User: The target is the bacterial enamine deaminase RidA: MTNKIIRRNPNAVPAPVGEYSHVTVIPANSTLYTFSGQIGIDSSGTIPKTHRQQVEYTFANMRRVLDAEGLTAENVIKVNIWSVEEIDWEHFDAIWHDFFPENPSMTIVYVTALGLPELSIEIDLLAAKPQN

The starting binder is this nanobody: QWQLVESGGGLVQAGGSLRLSCTASGFTDPIYRMGWYRQTAGNEREWVAFISSYGRPIYADSVKGRFTISRDNAKNTVYLQMNSLKPEDTAVYYCAARSRKEVELSWGQGTPVTVSS

Computed backbone of the complex, before any changes:
């Protein structure tokens, strides 16, 4: 019956101001996944110095954790973005667009600091896998 | 400053189609989003559709599947293809645009659309 994740933007709510869906509806009996925040760190433990590179590495790690669970970006239902530095929106939007074929629900906030002093951005995901 | 000029409104019978266009000029920041609102007499403006500079549209639920928004970035022009029009679609249609840095929209003068039964 309802075997798909559905994304909606109701008329009664003002238009989204960015690339996201106001509402994401998860089918009954889906497997739910919560992921720890991903950061811009490489396989050798190095965190790049620039915000821009940390964004790129963070999205690469998001792809890796999804792949490890047999998921794709289409399974992502919520994205929480925590940024210390001001986002380079032209760069960020390009990466976002290439990553997400359909827009998840999303929240972005600016914060004073993250869990490590080098971190400029951290992104956590929620995902769902509908039953076949 | 920013000028948004709509065209393509008019009178059409129910079930028919219209194509609206809107061209932006005089902008000081890069245009991020362009789109359409509509307003019926005595009601607040309601959003219809938006499209980003990356070409991903969003639609209000009431028009999804019937309306298609597209954009020509080289011309700073947005189009709204309105198919399967209903009398309820009768409204003044306003072009709107904004930059990525600001939430506040810039508005066109509006183009009337009347759908007769």
């Amino acid at each position: 019956m309802t075997n798909k994740i559905i994304r909606r933007n109701p008329n009664a709510v003002p238009a989204p101001v960015g690339e996201y869906s106001h509402v994401t509806v998860i089918p009954a009996n889906s497997t739910l996944y919560t992921f720890s925040g991903q950061i811009g760190i490489d396989s050798s433990g190095t965190i790049p110095k620039t915000h821009r590179q940390q964004v790129e590495y963070t999205f690469a790690n998001m792809r890796r954790v999804l792949d490890a669970e047999g998921l794709t970006a289409e399974n992502v239902i919520k994205v929480n973005i925590w940024s210390v530095e001001e986002i380079d929106w032209e760069h960020f939007d390009a990466i976002w667009h290439d990553f997400f074929p359909e827009n998840p629900s999303m929240t972005i906030v600016y914060v004073t600091a993250l869990g490590l002093p080098e971190l400029s951005i951290e992104i956590d995901l929620l995902a769902a896998k509908p039953q076949n | 400053q920013w000028q948004l000029v709509e065209s393509g409104g008019g009178l059409v019978q129910a079930g028919g189609s219209l194509r609206l266009s809107c061209t932006a000029s005089g902008f000081t920041d890069p245009i991020y989003r362009m789109g359409w609102y509509r307003q019926t007499a005595g009601n607040e403006r309601e959003w219809v559709a938006f499209i980003s500079s990356y070409g991903r549209p969003i639609y209000a639920d009431s028009v999804k599947g019937r309306f298609t928004i597209s954009r020509d970035n080289a011309k700073n022009t947005v189009y709204l293809q309105m198919n399967s029009l209903k009398p309820e679609d009768t409204a003044v249609y306003y072009c709107a645009a904004r930059s990525r840095k600001e939430v506040e929209l810039s508005w066109g003068q509006g183009t009337p659309v009347t759908v007769s039964s």

Where do they meet?

Model: The nanobody covers a target loop from Asn9 to Glu19, a helical face bearing Trp89, Glu90, Asp93, Ala94 and His97, and the loop just beyond. Numbering is sequential along each chain, with no antibody scheme. The structures and effects on binding are a prediction model's presumably reasonable guesses, not measurements.

User: In the binder's CDR1, Tyr32 grazes target residues 17 to 19 and Asp93, while Arg33 hydrogen-bonds to the backbone of target Pro16. Explain what swapping tyrosine 32 to arginine and arginine 33 to methionine does to binding.

Model: It leaves predicted binding about unchanged. Arg32 forms a salt bridge with target Asp93, but Met33 only brushes the loop, and the Pro16 bond and two other hydrogen bonds go. Gains and losses may cancel. The start remains the working design.

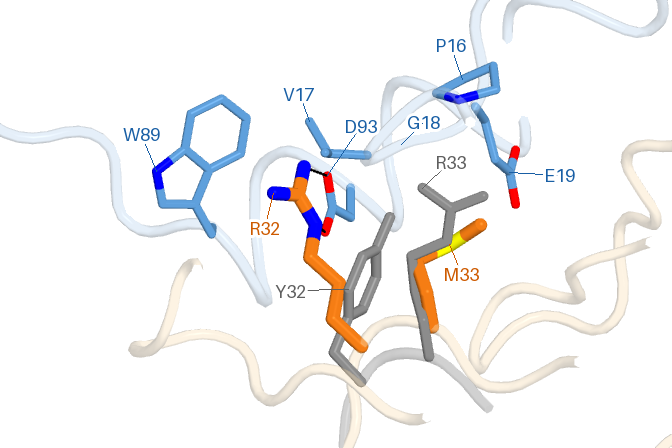
Tyrosine 32 to arginine and arginine 33 to methionine, with old side chains gray, new ones orange, and target residues, including Pro16 and Asp93, blue. These views use one predicted model apiece and draw its polar contacts as dashes; the text goes by what most predictions agree on, which may be fewer bonds.

User: Binder Tyr59, in CDR2, just reaches target Asn9. Is tyrosine 59 to asparagine harmful or helpful?

Model: Neither, according to the prediction. Asn59 is similarly marginal against Asn9, suggesting that this position contributes little. The swap is not kept.

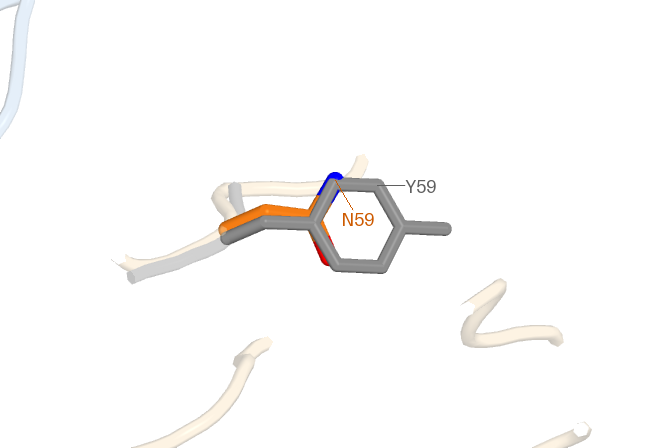
Tyrosine 59 to asparagine, with no target residue near enough to draw.

User: Binder Arg100, in CDR3, lies against target Trp89 and pairs with Asp93. Would you expect arginine 100 to leucine to destabilise the complex?

Model: Yes, it is predicted to be greatly destabilised, and no reliable bound arrangement emerges. Leucine cannot form the salt bridge, a plausible cause. Arg100 stays.

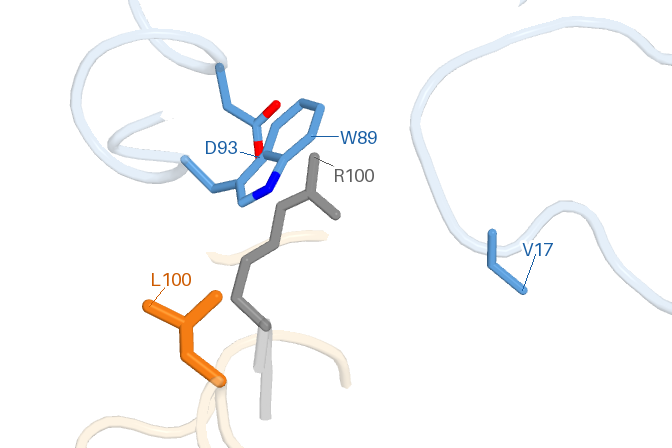
Arginine 100 to leucine, beside target Val17, Trp89 and Asp93.

User: Binder Arg33 and CDR3's Arg98 hydrogen-bond to the target backbone at Pro16 and Val17, respectively. How would you characterise the impact of arginine 33 to methionine plus arginine 98 to phenylalanine?

Model: The modelled bound state is stabilised, and both swaps enter the working design. Met33 rests on target Gly18 and Phe98 on Val17, while binder Tyr32 settles against Gly18 and Asp93. The uncharged Val17–Gly18 stretch may suit nonpolar partners better than arginines, though neither swap can be credited alone.

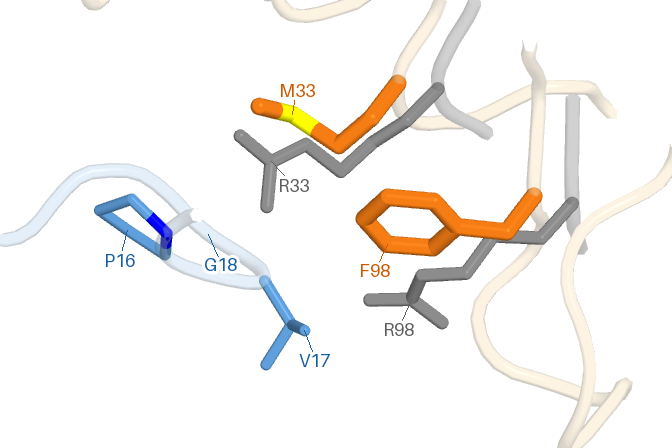
Arginine 33 to methionine and arginine 98 to phenylalanine, with target Pro16, Val17 and Gly18.

User: Here binder Arg100 still contacts target Trp89 and Asp93. Is the arginine 100 to valine variant a weaker or stronger partner?

Model: Much weaker, the model suggests, so it is dropped. Val100 makes no lasting contact, and binder Arg56 loses its packing against target Glu19 and His97. A short, neutral side chain seems a poor substitute for a long, charged one.

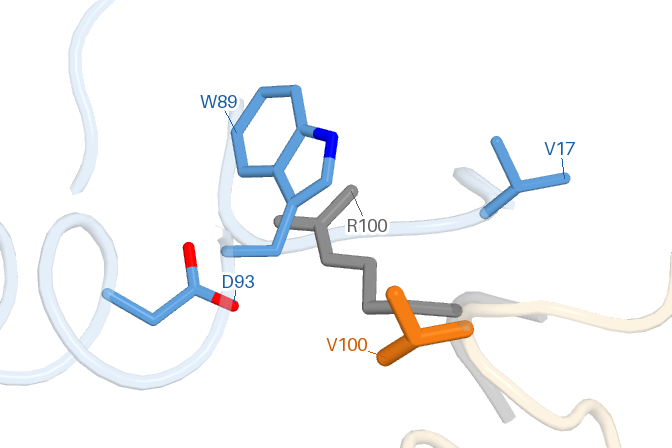
Arginine 100 to valine, with target Val17, Trp89 and Asp93.

User: Binder Pro57, in CDR2, only skims target Asn103. Explain what proline 57 to alanine does.

Model: It enhances predicted binding and joins the working design. Ala57 has no consistent target contact, so its own interactions do not explain this. Elsewhere, binder Tyr32 and Tyr37 gain hydrogen bonds to the backbone of target Glu19 and Ala15, and binder Met33 reaches Val17, although binder Trp47 leaves Pro16. Removing proline's rigid ring may let the binder seat differently.

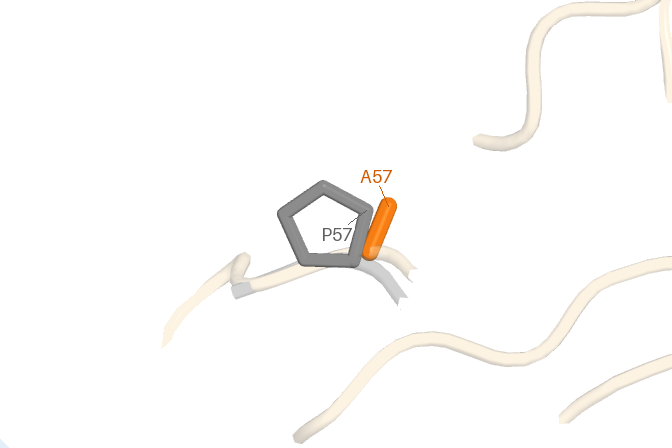
Proline 57 to alanine, with no target residue near enough to draw.

User: Binder Met33 now covers target Val17 and Gly18, and Arg100 engages Trp89 and Asp93. Is methionine 33 to threonine with arginine 100 to valine harmful or helpful?

Model: Very harmful, by prediction, and neither is kept. Thr33 touches target Val17 and bonds to its backbone, and Val100 meets Trp89, but the salt bridge is gone. Given valine's earlier result, position 100 could account for the decline.

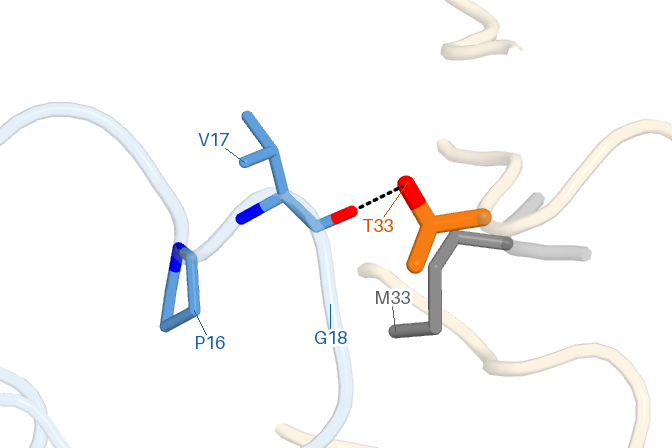
Methionine 33 to threonine, beside target Pro16, Val17 and Gly18.

User: Binder Tyr54, in CDR2, lies across target Asp93, Ala94 and His97. Would you expect tyrosine 54 to arginine to destabilise the complex?

Model: Yes, lower stability is expected, so Tyr54 stays. Arg54 retains Ala94 and His97 and bonds to the backbone of target Glu90, but loses Asp93, and two framework hydrogen bonds disappear. A flat ring probably fits this helical surface better.

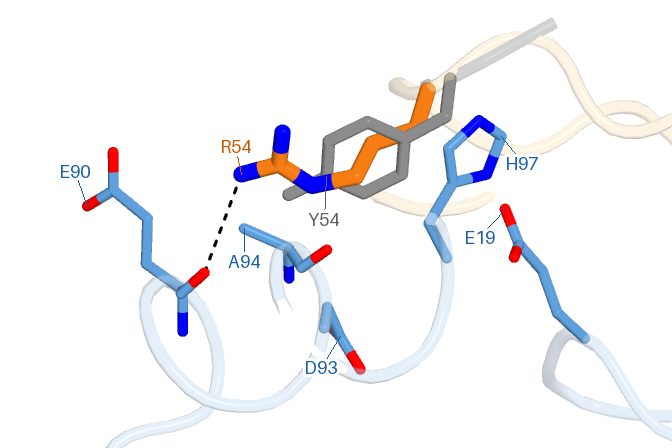
Tyrosine 54 to arginine, with target Glu90, Asp93, Ala94 and His97.

User: How would you characterise the impact of arginine 100 to serine, at the binder's contact with target Trp89 and Asp93?

Model: The computed bound state is strongly destabilised, and the swap is rejected. Ser100 holds on to neither residue, and binder Tyr32 loses its contacts with target Gly18 and Glu19. Polarity without length or charge appears insufficient.

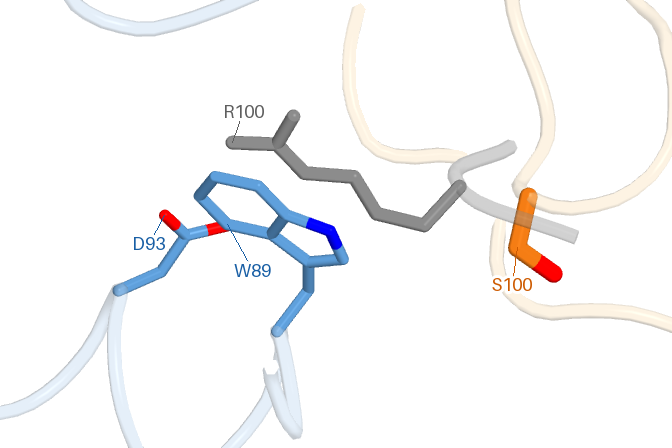
Arginine 100 to serine, with target Trp89 and Asp93.

User: Binder Arg56, in CDR2, forms a salt bridge with target Glu19, lies against His97 and Pro101, and hydrogen-bonds to His97, Asn103 and the Phe100 backbone. Is the arginine 56 to asparagine variant a weaker or stronger partner?

Model: Far weaker in the prediction, so Arg56 remains. Asn56 still bonds to Glu19 and Asn103, but loses the salt bridge and the other partners. It presumably lacks the reach and charge to tie them together.

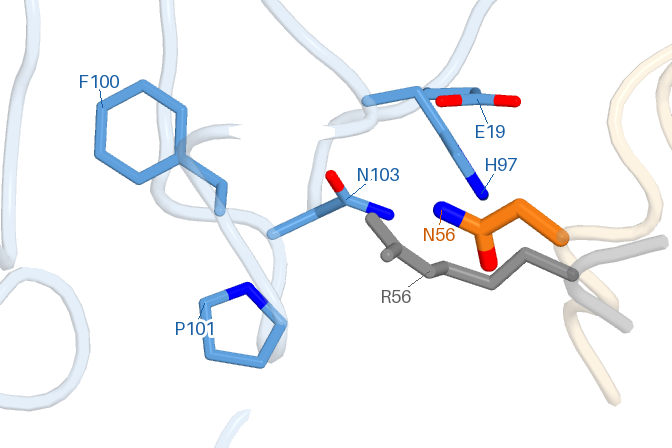
Arginine 56 to asparagine, among target Glu19, His97, Phe100, Pro101 and Asn103.

User: Binder Met33 sits on target Val17 and Gly18, and Tyr54 on Asp93, Ala94 and His97. Explain what methionine 33 to phenylalanine plus tyrosine 54 to asparagine does.

Model: It severely impairs predicted binding, and both are discarded. Phe33 keeps the two loop contacts, whereas Asn54 retains only His97. Reduced coverage of the helix is a likely contributor, though the swaps' effects cannot be separated.

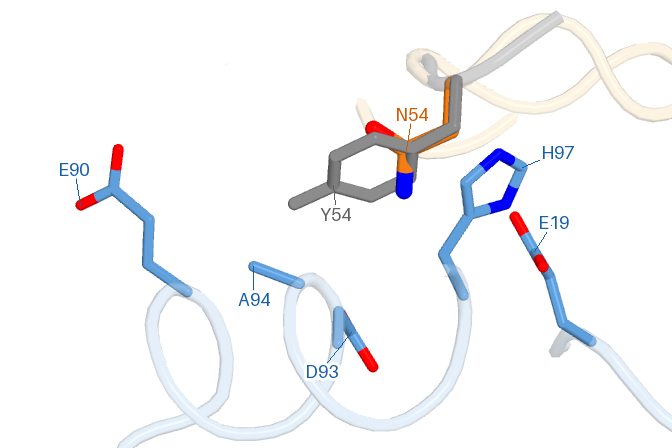
Tyrosine 54 to asparagine, with target Asp93, Ala94 and His97.

User: Binder Tyr54 covers that helix while Arg56 links target Glu19 to the His97 region. Is tyrosine 54 to isoleucine with arginine 56 to glutamine harmful or helpful?

Model: Very harmful, the model indicates, and it cannot place the binder with confidence. Losing both the ring and the charge may be responsible, but there are no dependable contacts to check. The working design is unchanged.

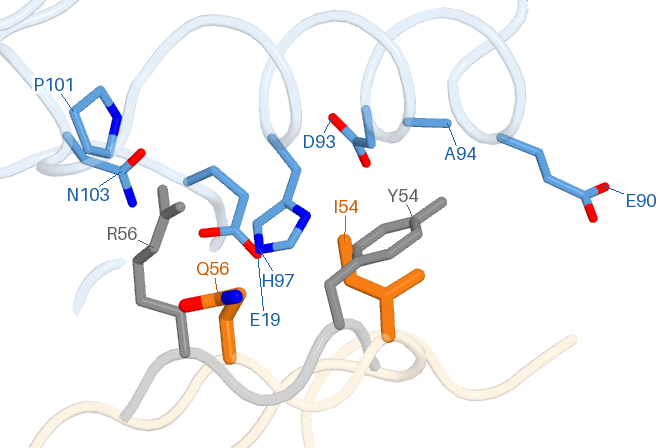
Tyrosine 54 to isoleucine and arginine 56 to glutamine, with target Glu19, Asp93, His97 and Asn103.

User: Binder Tyr32 touches target Gly18, Asp93 and the Glu19 backbone, while Arg100 meets Trp89 and Asp93. Would you expect tyrosine 32 to asparagine with arginine 100 to isoleucine to destabilise the complex?

Model: Yes, the modelled complex is less stable, so neither is adopted. Asn32 makes only glancing contacts, and Ile100 rests on Trp89 without a salt bridge. Both losses may matter. The contacts do not explain why the decline is milder than with the earlier Arg100 replacements.

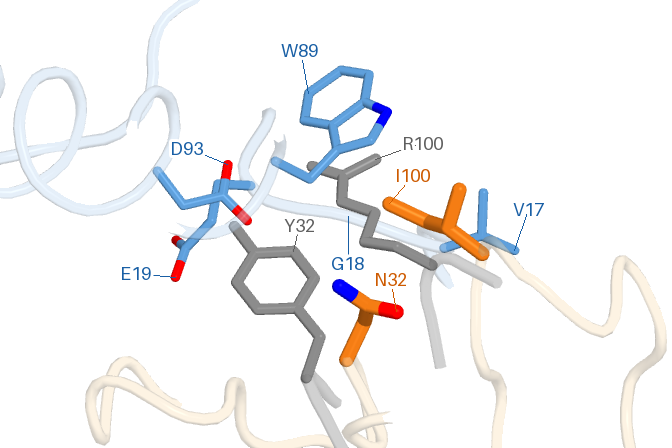
Tyrosine 32 to asparagine and arginine 100 to isoleucine, with target Gly18, Glu19, Trp89 and Asp93.

User: How would you characterise the impact of arginine 100 to tyrosine, where the binder meets target Trp89 and Asp93?

Model: The predicted bound state is heavily destabilised, with no trustworthy placement, and the swap is set aside. An aromatic ring could in principle stack on tryptophan, but it offers aspartate no positive charge.

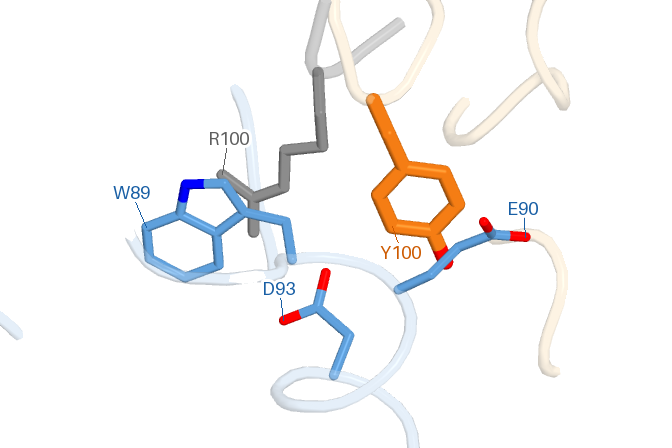
Arginine 100 to tyrosine, with target Trp89, Glu90 and Asp93.

User: In the working design, now carrying Met33, Ala57 and Phe98, Arg100 has those same two partners. Does arginine 100 to leucine make it weaker or stronger?

Model: Much weaker, as computed, so arginine stays. This time Leu100 lies against target Trp89, and binder Tyr32 hydrogen-bonds to Asp93, while binder Arg56 loses some contact with His97. Packing plus a neutral hydrogen bond apparently cannot replace the charge pair.

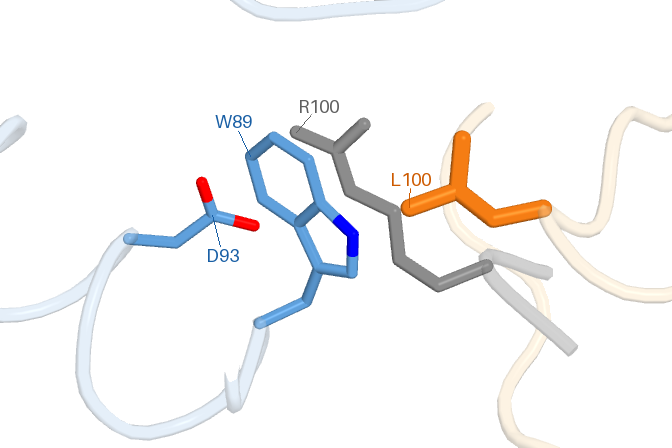
Arginine 100 to leucine, with target Trp89 and Asp93.

User: Binder Ser53, in CDR2, has no regular contact with the target. Explain what serine 53 to arginine does.

Model: It enhances predicted binding and is carried forward. Arg53 forms a salt bridge with target Glu90, and binder Pro30 also comes against that glutamate. The longer, positive side chain seems to add an acidic partner without sacrificing existing contacts.

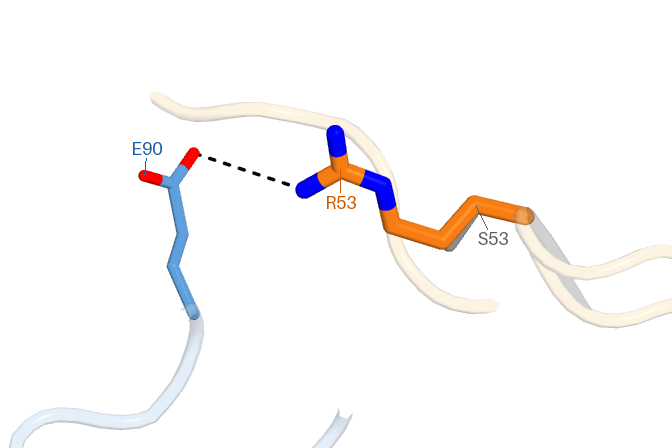
Serine 53 to arginine, beside target Glu90.

User: Which design comes out best overall?

Model: It combines arginine 33 to methionine, serine 53 to arginine, proline 57 to alanine and arginine 98 to phenylalanine. It is predicted to bind far better than the start, with a confidently modelled interface.

Its sequence is: QWQLVESGGGLVQAGGSLRLSCTASGFTDPIYMMGWYRQTAGNEREWVAFISRYGRAIYADSVKGRFTISRDNAKNTVYLQMNSLKPEDTAVYYCAAFSRKEVELSWGQGTPVTVSS

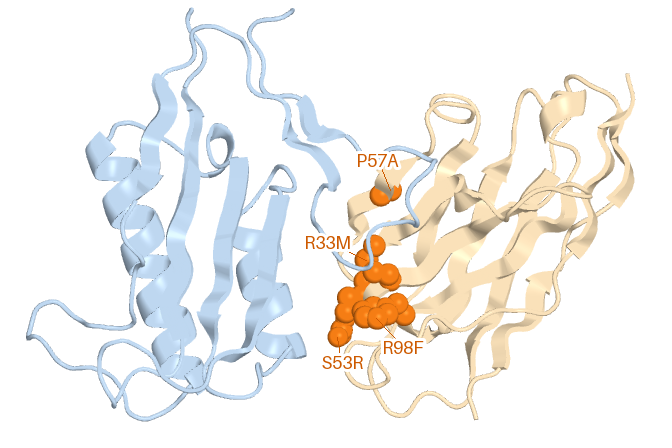
The whole final complex, with the target pale blue, the binder pale orange and side chains that differ from the start as orange spheres.

User: What does this target want from a binder?

Model: The predictions favor long, positive side chains facing its acidic residues: binder Arg100 at target Asp93 and neighbouring Trp89, Arg56 between target Glu19 and the His97–Asn103 stretch, and Arg53 at target Glu90. They also favor the ring of binder Tyr54 on the helix.

Against target Val17 and Gly18, they favor the binder's nonpolar Met33 and Phe98 as a pair, with Tyr32 alongside. Binder Tyr37, Trp47, Phe50 and Ile58 hold the earlier part of that loop, though alternatives there are untested. Alanine is preferred to proline at binder position 57, probably for an indirect reason.

The models argue against replacing Arg100 with a neutral residue, whether small, aliphatic or aromatic, against shortening Arg56 to an amide, and against giving up Tyr54. Arginine is not favored everywhere: it appears most useful where it reaches a target carboxylate without displacing good packing.